The target is a coiled-coil protein from Entamoeba histolytica.

Target sequence (possibly a single domain): MVGLSKADVRRTFKTYAMGKNVITVDDAYEMFRDMDDGFKKTIDEFKVDFEQFDENKDEVLDVEEVWKLYKHYYPDEEY

Starting nanobody, numbered sequentially along the chain: QVQLQESGGGLVQPGGSLRLSCAASGTVSLYYLAGWYRQAPGKERELVASITRSGRTFYAESVEGRFTISRDNVKNTLYLQMNSLKPEDTAMYYCRDVRSNSWGQGTQVTVSS

Here is the predicted structure of the unmutated complex.
Amino acid sequence: MVGLSKADVRRTFKTYAMGKNVITVDDAYEMFRDMDDGFKKTIDEFKVDFEQFDENKDEVLDVEEVWKLYKHYYPDEEY
Amino acid sequence: QVQLQESGGGLVQPGGSLRLSCAASGTVSLYYLAGWYRQAPGKERELVASITRSGRTFYAESVEGRFTISRDNVKNTLYLQMNSLKPEDTAMYYCRDVRSNSWGQGTQVTVSS
């Protein structure tokens, strides 16, 4: 599967963050499920991964952290 | 082959209204994450409005309160109601399905007196 560009992830982030600069775990989970038919993780499994990228441990991610999480799931870089 | 087809653009006076439609065909579904984008000459394509699988909506600040995105999942059709149009809304408007990375060919909206 061809991955989304960084610009695509940023635009998608804006939608699910409701225009804010950070996204909650629940909104991020909806985002990943909506982007990819093959995304099969449960919310509990996703929370573990989400927390790995929450550097400040404030239970939200900014767009750069979301991009890192996206690349964690989709490490191929074809565009 | 995946296809998205926009329609409803045209020439309209400032303060006027237009309703854009986007019909999806083939295997493309507008049920998931769909949106409207626009591009004016010499500018980058920008997100105007989007709607999620659950029906949550996002609007660019420049159009909030004037534009309304909606979707008919039965007809596999996405809509943009544009009210109180301004000359700055002049652009080619594109429909997109993020999941399939599909774009339509665009429909021109021109707001001029």
């Amino acid at each position: 599967m061809v991955g989304l560009s960084k610009a695509d992830v940023r635009r998608t982030f804006k939608t699910y963050a409701m225009g804010k600069n950070v996204i909650t775990v629940d909104d991020a989970y909806e985002m990943f499920r909506d982007m990819d038919d093959g995304f099969k993780k449960t919310i509990d499994e996703f929370k573990v991964d989400f927390e790995q990228f929450d550097e400040n441990k404030d239970e939200v991610l900014d767009v750069e952290e979301v991009w890192k999480l996206y690349k964690h799931y989709y490490p191929d870089e074809e565009y | 082959q995946v296809q998205l087809q926009e329609s409803g653009g045209g020439l309209v006076q400032p303060g006027g209204s237009l309703r854009l439609s986007c019909a999806a065909s083939g295997t493309v579904s507008l049920y998931y994450l769909a949106g409207w984008y626009r591009q004016a000459p010499g500018k980058e394509r920008e997100l105007v409005a989007s709607i999620t699988r659950s029906g949550r909506t996002f609007y660019a600040e420049s159009v909030e309160g004037r534009f309304t995105i909606s979707r008919d999942n039965v007809k596999n059709t996405l809509y943009l109601q544009m009210n109180s149009l301004k000359p700055e809304d002049t652009a080619m408007y594109y429909c997109r399905d993020v999941r399939s990375n599909s774009w339509g060919q665009g429909t021109q909206v021109t707001v001029s007196s």

All structures and effects described here are computed predictions, and none has been measured in the laboratory.

The first candidate carries L33->G in the binder's CDR1, and the modelled interface improves. Leucine rests against target Y16, whereas glycine hydrogen-bonds to it through the backbone, probably because removing the side chain lets the loop approach. Binder Y32 and L47 also reach target D34 and K14, although the salt bridge from binder R96 to target D8 is lost. This candidate becomes the current lead.

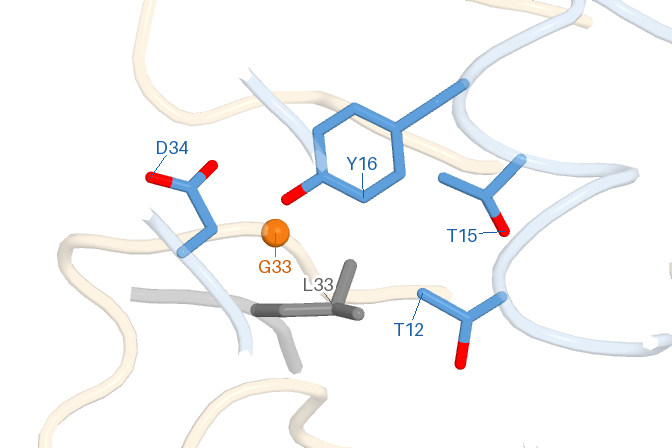
L33->G near target Y16, with the old side chain in gray, the new one in orange and target residues in blue. Dashes in these pictures mark polar contacts in a single prediction; the text counts only contacts that most of the models share.

With R99->Y in CDR3, the modelled interface deteriorates sharply. Arginine forms a salt bridge with target D37 and hydrogen-bonds to the backbone of target R33 and D34. Tyrosine lies against target M35, D36 and D37 but makes none of those bonds, suggesting that bulk cannot replace a positive hydrogen-bond donor on this acidic stretch.

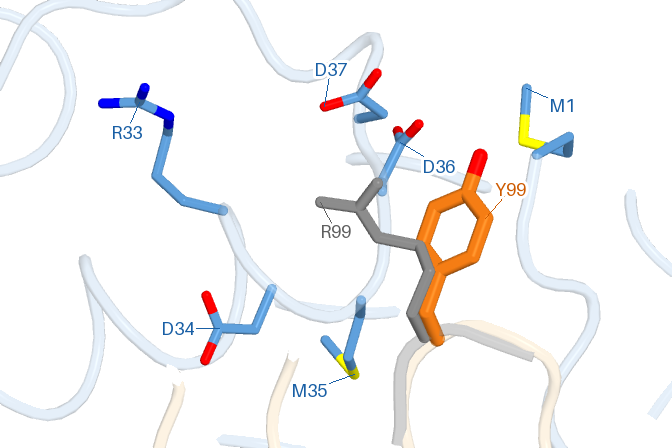
R99->Y with target R33, D34, M35, D36 and D37.

F58->K in CDR2 causes a large deterioration, and the binder can no longer be placed reliably. In the current lead, phenylalanine covers target M18 and G19. A flexible, charged lysine is probably a poor substitute for a flat ring on this nonpolar patch.

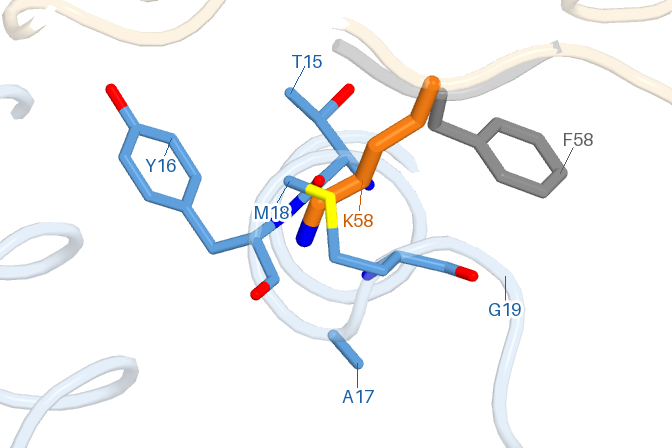
F58->K laid onto the earlier design's pose, near target M18 and G19.

The CDR2 mutation T52->I improves the modelled interface. Threonine contacts target Y16, while the larger, nonpolar isoleucine reaches both Y16 and M18. The added hydrophobic contact appears to outweigh the loss of hydrogen bonds between binder S54 and target E30. The current lead now carries G33 and I52.

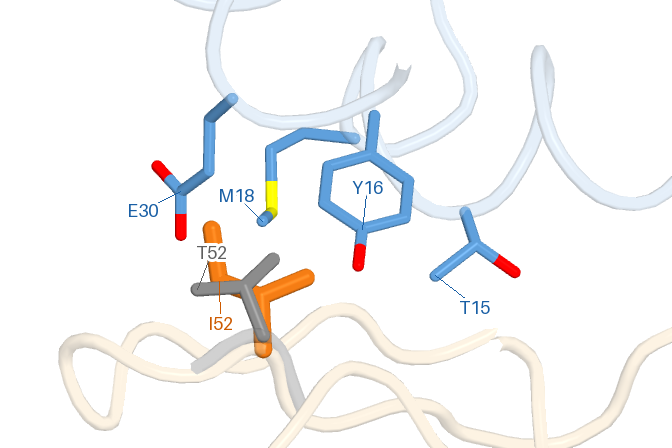
T52->I with target T15, Y16, M18 and E30.

When F58->G is introduced, the modelled interface deteriorates markedly. Glycine only grazes target M18 and gives up the contact with G19. New hydrogen bonds from binder Y37 and S50 to target T15 do not make up the difference, which points to the phenyl ring as an anchor.

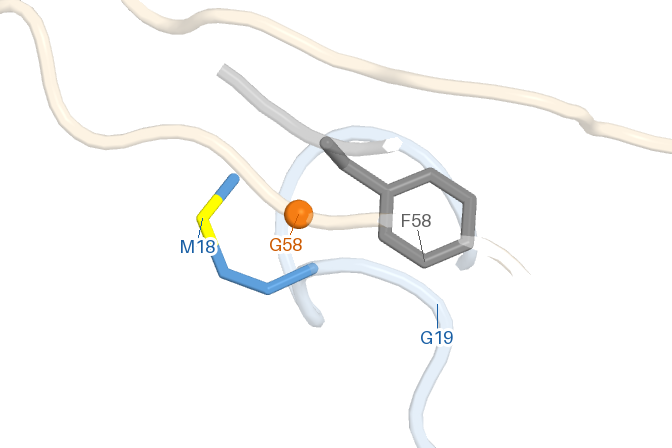
F58->G with target M18 and G19.

R96->Y in CDR3 leaves the modelled interface much worse. Tyrosine retains the hydrogen bond that arginine makes to target T12 and adds contact with R11, so the contacts alone do not explain the result. One possibility is that positive charge matters near target D8, even without a direct salt bridge.

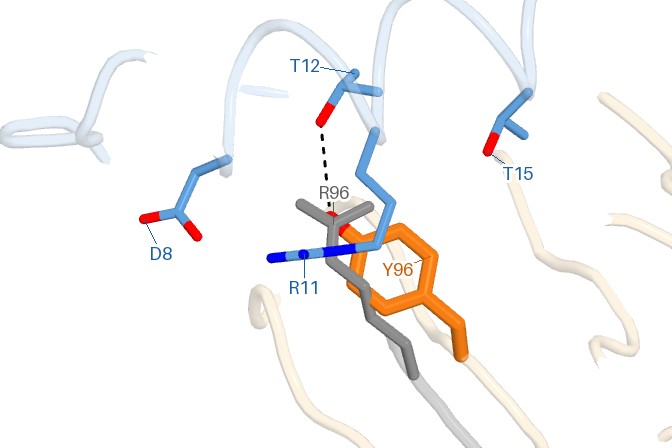
R96->Y with target D8, R11, T12 and T15.

A steep deterioration follows R99->I, for which no dependable binding arrangement emerges. Isoleucine can supply neither the salt bridge to target D37 nor the side-chain hydrogen bonds to the target backbone at R33 and D34. As with tyrosine, the likely problem is an uncharged residue facing an acidic surface.

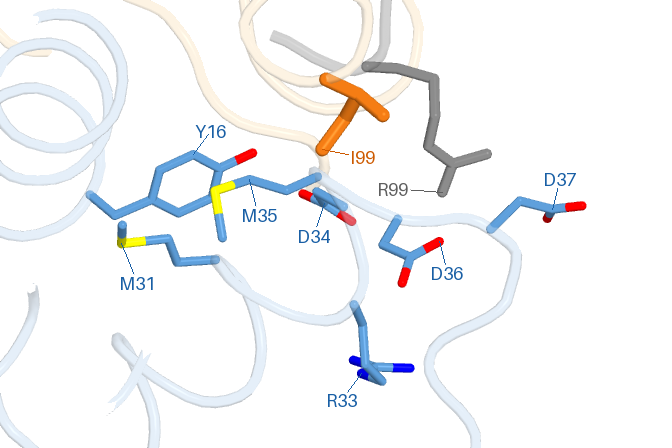
R99->I laid onto the earlier design's pose, near target D34, D36 and D37.

With I52->V, the modelled interface is essentially unchanged. Valine keeps the contacts with target Y16 and M18 and also touches E30. Either branched, nonpolar side chain seems adequate here, and the current lead retains isoleucine.

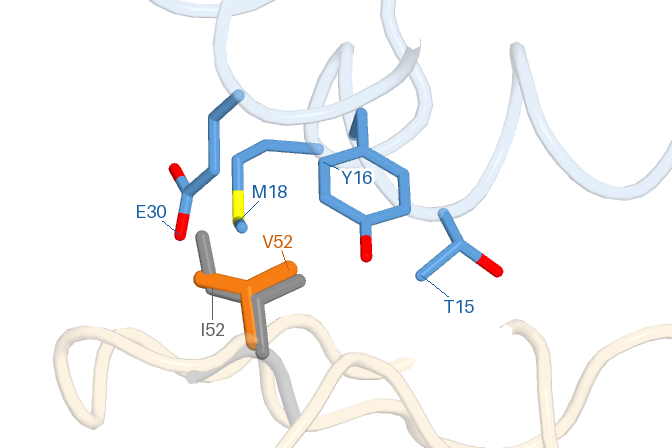
I52->V with target Y16, M18 and E30.

The candidate with F58->I shows a severe deterioration, and its position on the target is uncertain. Isoleucine is hydrophobic, like phenylalanine, but lacks its broad face. Together with the lysine and glycine results, this suggests that target M18 and G19 call for the shape of a ring as well as nonpolar character.

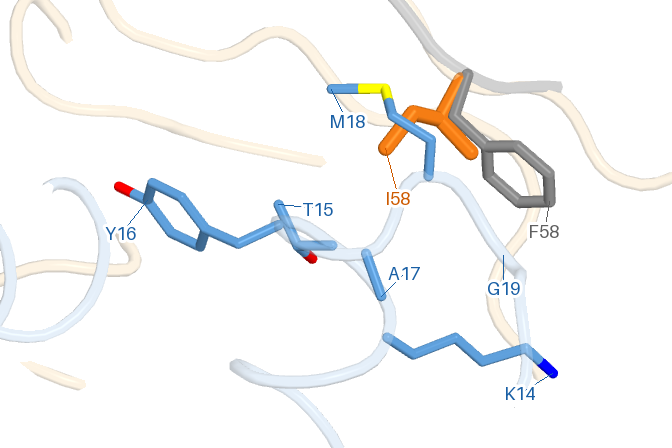
F58->I laid onto the earlier design's pose, near target M18 and G19.

Combining I52->V, R53->F, S54->W and R99->D makes the modelled interface deteriorate greatly, with no trustworthy placement of the binder. The mutations remove the arginines that pair with target D34 and D37, bring bulky rings into CDR2 and put a negative charge where CDR3 faced acidic residues. Valine is tolerated on its own and other replacements of binder R99 are not, but the individual contributions cannot be separated.

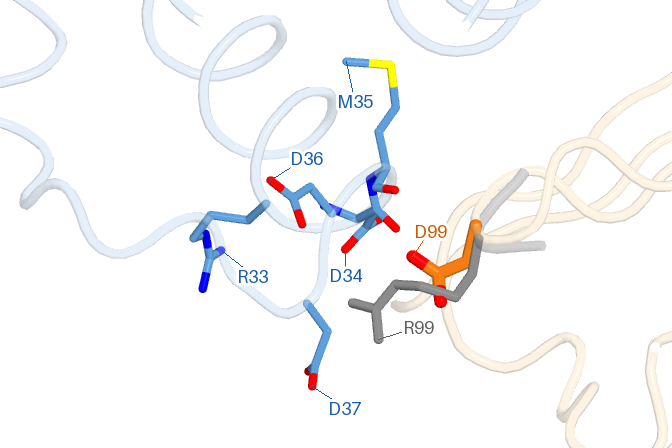
R99->D laid onto the earlier design's pose, near target D34, D36 and D37.

For N101->K in CDR3, the deterioration is large. Asparagine sits against target L4 and D8 and hydrogen-bonds to D8. Lysine, despite its complementary charge, bonds to the backbone of target V2 instead, and binder R96 and R99 lose contacts as well. The longer side chain may overshoot a site that suits a compact amide.

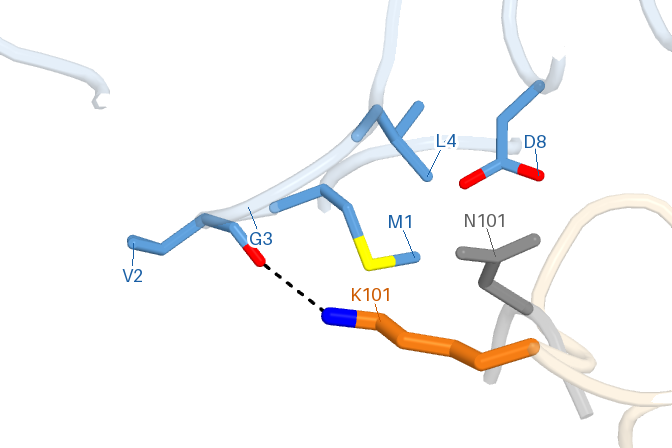
N101->K with target V2, L4 and D8.

Under R96->M, the modelled interface deteriorates substantially. Methionine leans on target R11 but cannot reproduce the hydrogen bond to T12. It preserves much of arginine's length without the charge, so a long side chain alone appears insufficient.

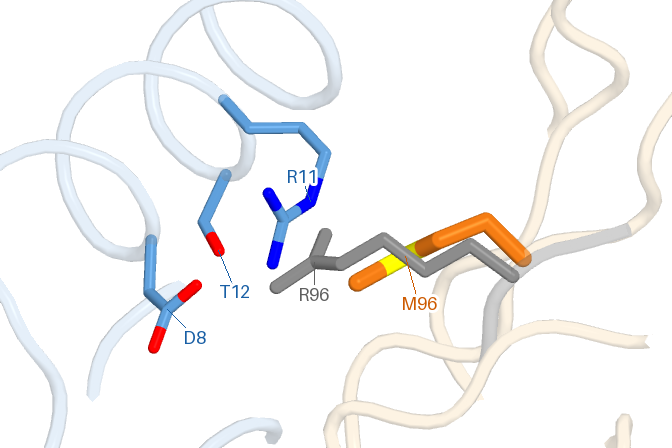
R96->M with target D8, R11 and T12.

The next candidate combines Y32->R, R53->N, R96->H and N101->S, and the modelled interface is far worse. Binder R32 gains a salt bridge to target D37, but N53 gives up the one to D34. Binder H96 hydrogen-bonds to target T15 instead of T12, and S101 trades target L4 and D8 for a backbone bond to R11. The unchanged binder R99 also loses its bonds to the target backbone. These losses may outweigh the new ion pair, though no single mutation can be blamed.

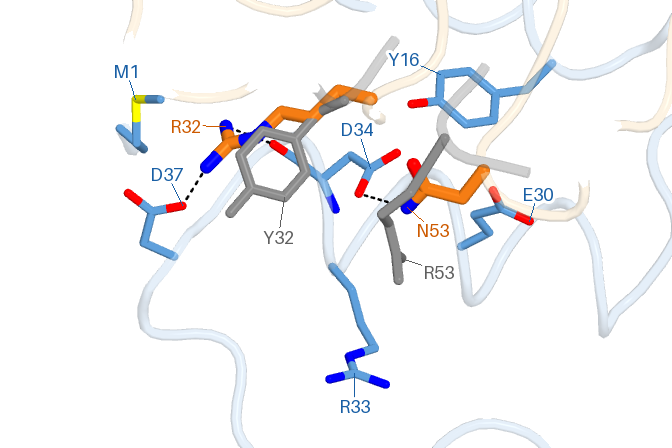
Y32->R and R53->N with target E30, R33, D34 and D37.

G33->S in CDR1 produces a pronounced deterioration. Serine touches target Y16 and hydrogen-bonds to it, replacing the bond made by the glycine backbone. The contacts give no clear reason for so large an effect. Since glycine also outperforms leucine, the loop may need the clearance or backbone freedom that comes from having no side chain.

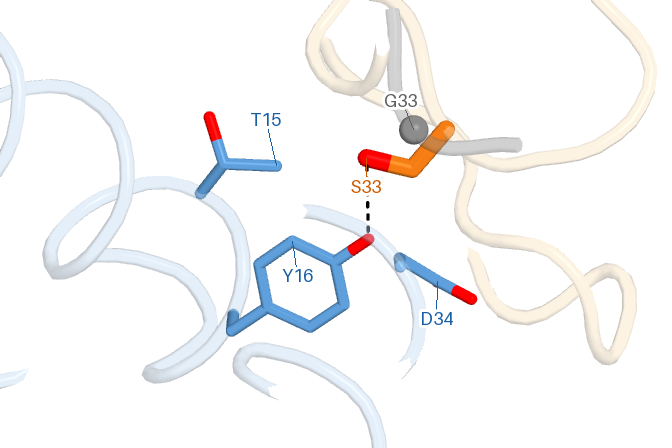
G33->S with target T15, Y16 and D34.

At the neighboring CDR1 position, Y32->S makes the modelled interface deteriorate strongly. Both residues contact target D34, but with serine, binder R99 loses its bond to the D34 backbone and binder N101 loses some contact with target D8. The large tyrosine may help hold CDR3 in position.

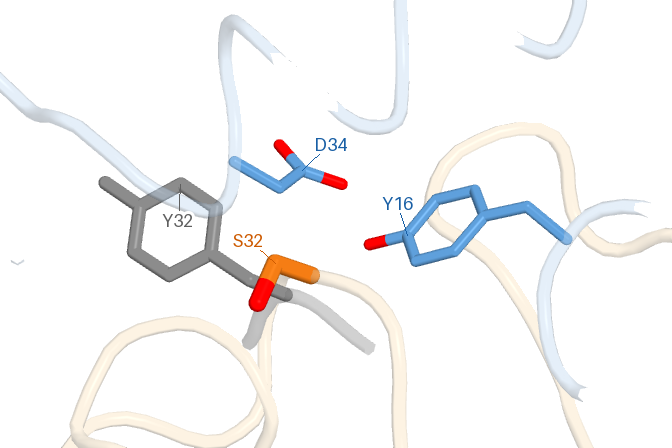
Y32->S with target Y16 and D34.

The modelled interface also deteriorates heavily with R96->S. Serine hydrogen-bonds to target R11 rather than T12, while binder L47 loses contact with target K14 and binder R99 with target D37. Tyrosine, methionine and serine differ widely in size but are all neutral, which strengthens the inference that charge matters here.

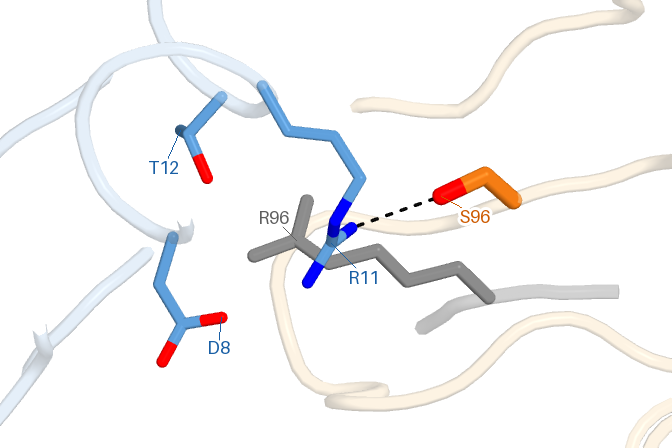
R96->S with target D8, R11 and T12.

With V28->I, S54->D, R96->K and V98->I together, the modelled interface improves. Binder I28 and D54 make no persistent contact with the target. Binder K96 loses the hydrogen bond to target T12 and only brushes D8, but keeps the positive charge. Binder I98 stays against target Y16 and M35 while giving up T12. Elsewhere, binder Y32 gains a backbone hydrogen bond to target Y16, binder S50 bonds to target T15, and binder R53 adds a salt bridge to target E30. The gain may therefore be indirect and cannot be assigned to one mutation. All four are carried into the current lead.

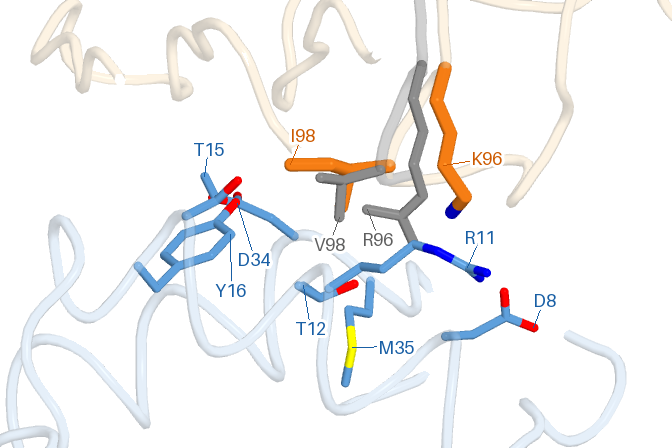
V98->I and R96->K with target D8, T12, Y16 and M35.

Introducing I52->M, R53->G, I98->Y and R99->P leads to a major deterioration, and the binder's placement becomes unreliable. Glycine cannot keep the salt bridges to target E30 and D34, and proline cannot donate the hydrogen bonds that arginine makes to the target backbone. Both nonpolar contacts with target Y16 are altered as well. Losing the arginines is a plausible cause, but this candidate does not isolate it.

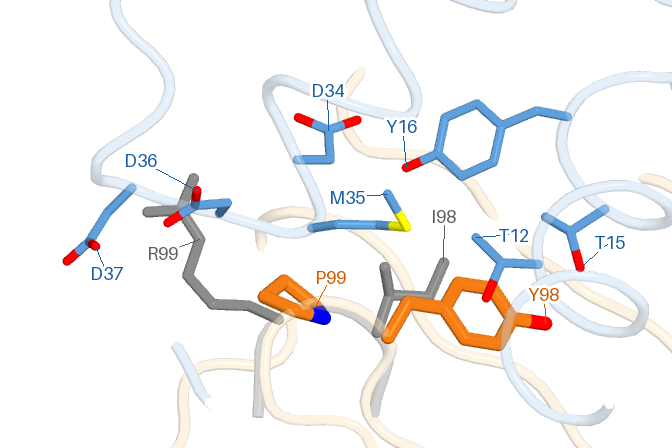
I98->Y and R99->P laid onto the earlier design's pose, near target Y16, M35 and D37.

The best design overall carries V28->I, L33->G, T52->I, S54->D, R96->K and V98->I. Its modelled interface is greatly improved over the start and is predicted with confidence.

Final sequence: QVQLQESGGGLVQPGGSLRLSCAASGTISLYYGAGWYRQAPGKERELVASIIRDGRTFYAESVEGRFTISRDNVKNTLYLQMNSLKPEDTAMYYCKDIRSNSWGQGTQVTVSS

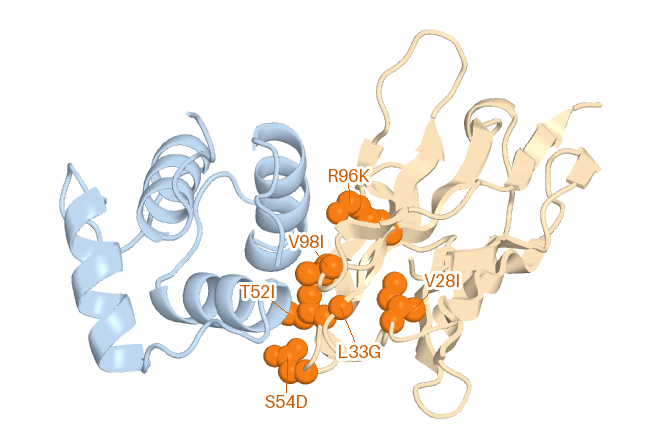
The final complex, with the target in pale blue, the binder in pale orange and side chains that differ from the start as orange spheres.

For this target, the predictions favor nonpolar contact around Y16, M18, G19 and M35, flanked by positive charge facing the acidic residues. On the binder, this means phenylalanine at 58, isoleucine or valine at 52, and a branched nonpolar residue at 98. Next to target Y16 and D34, they favor glycine at binder position 33 and tyrosine at 32.

Binder R99 is favored for reaching target D37 and bonding to the backbone of R33 and D34, as are arginine or lysine at 96 and asparagine at 101, near target D8. The final model also pairs binder R53 with target E30 and D34, despite the like charge of nearby target R33, and binder R56 with target D27. Binder S50 bonds to target T15, and framework residues Y37, L47 and W103 lie against target R11 and K14, although these roles are not probed individually.

The predictions disfavor removing the positive charge at binder position 96 or 99, replacing the ring at 58, restoring a side chain at 33, shrinking 32 to serine, or lengthening 101 to lysine. New contacts gained through such mutations do not compensate for what they displace.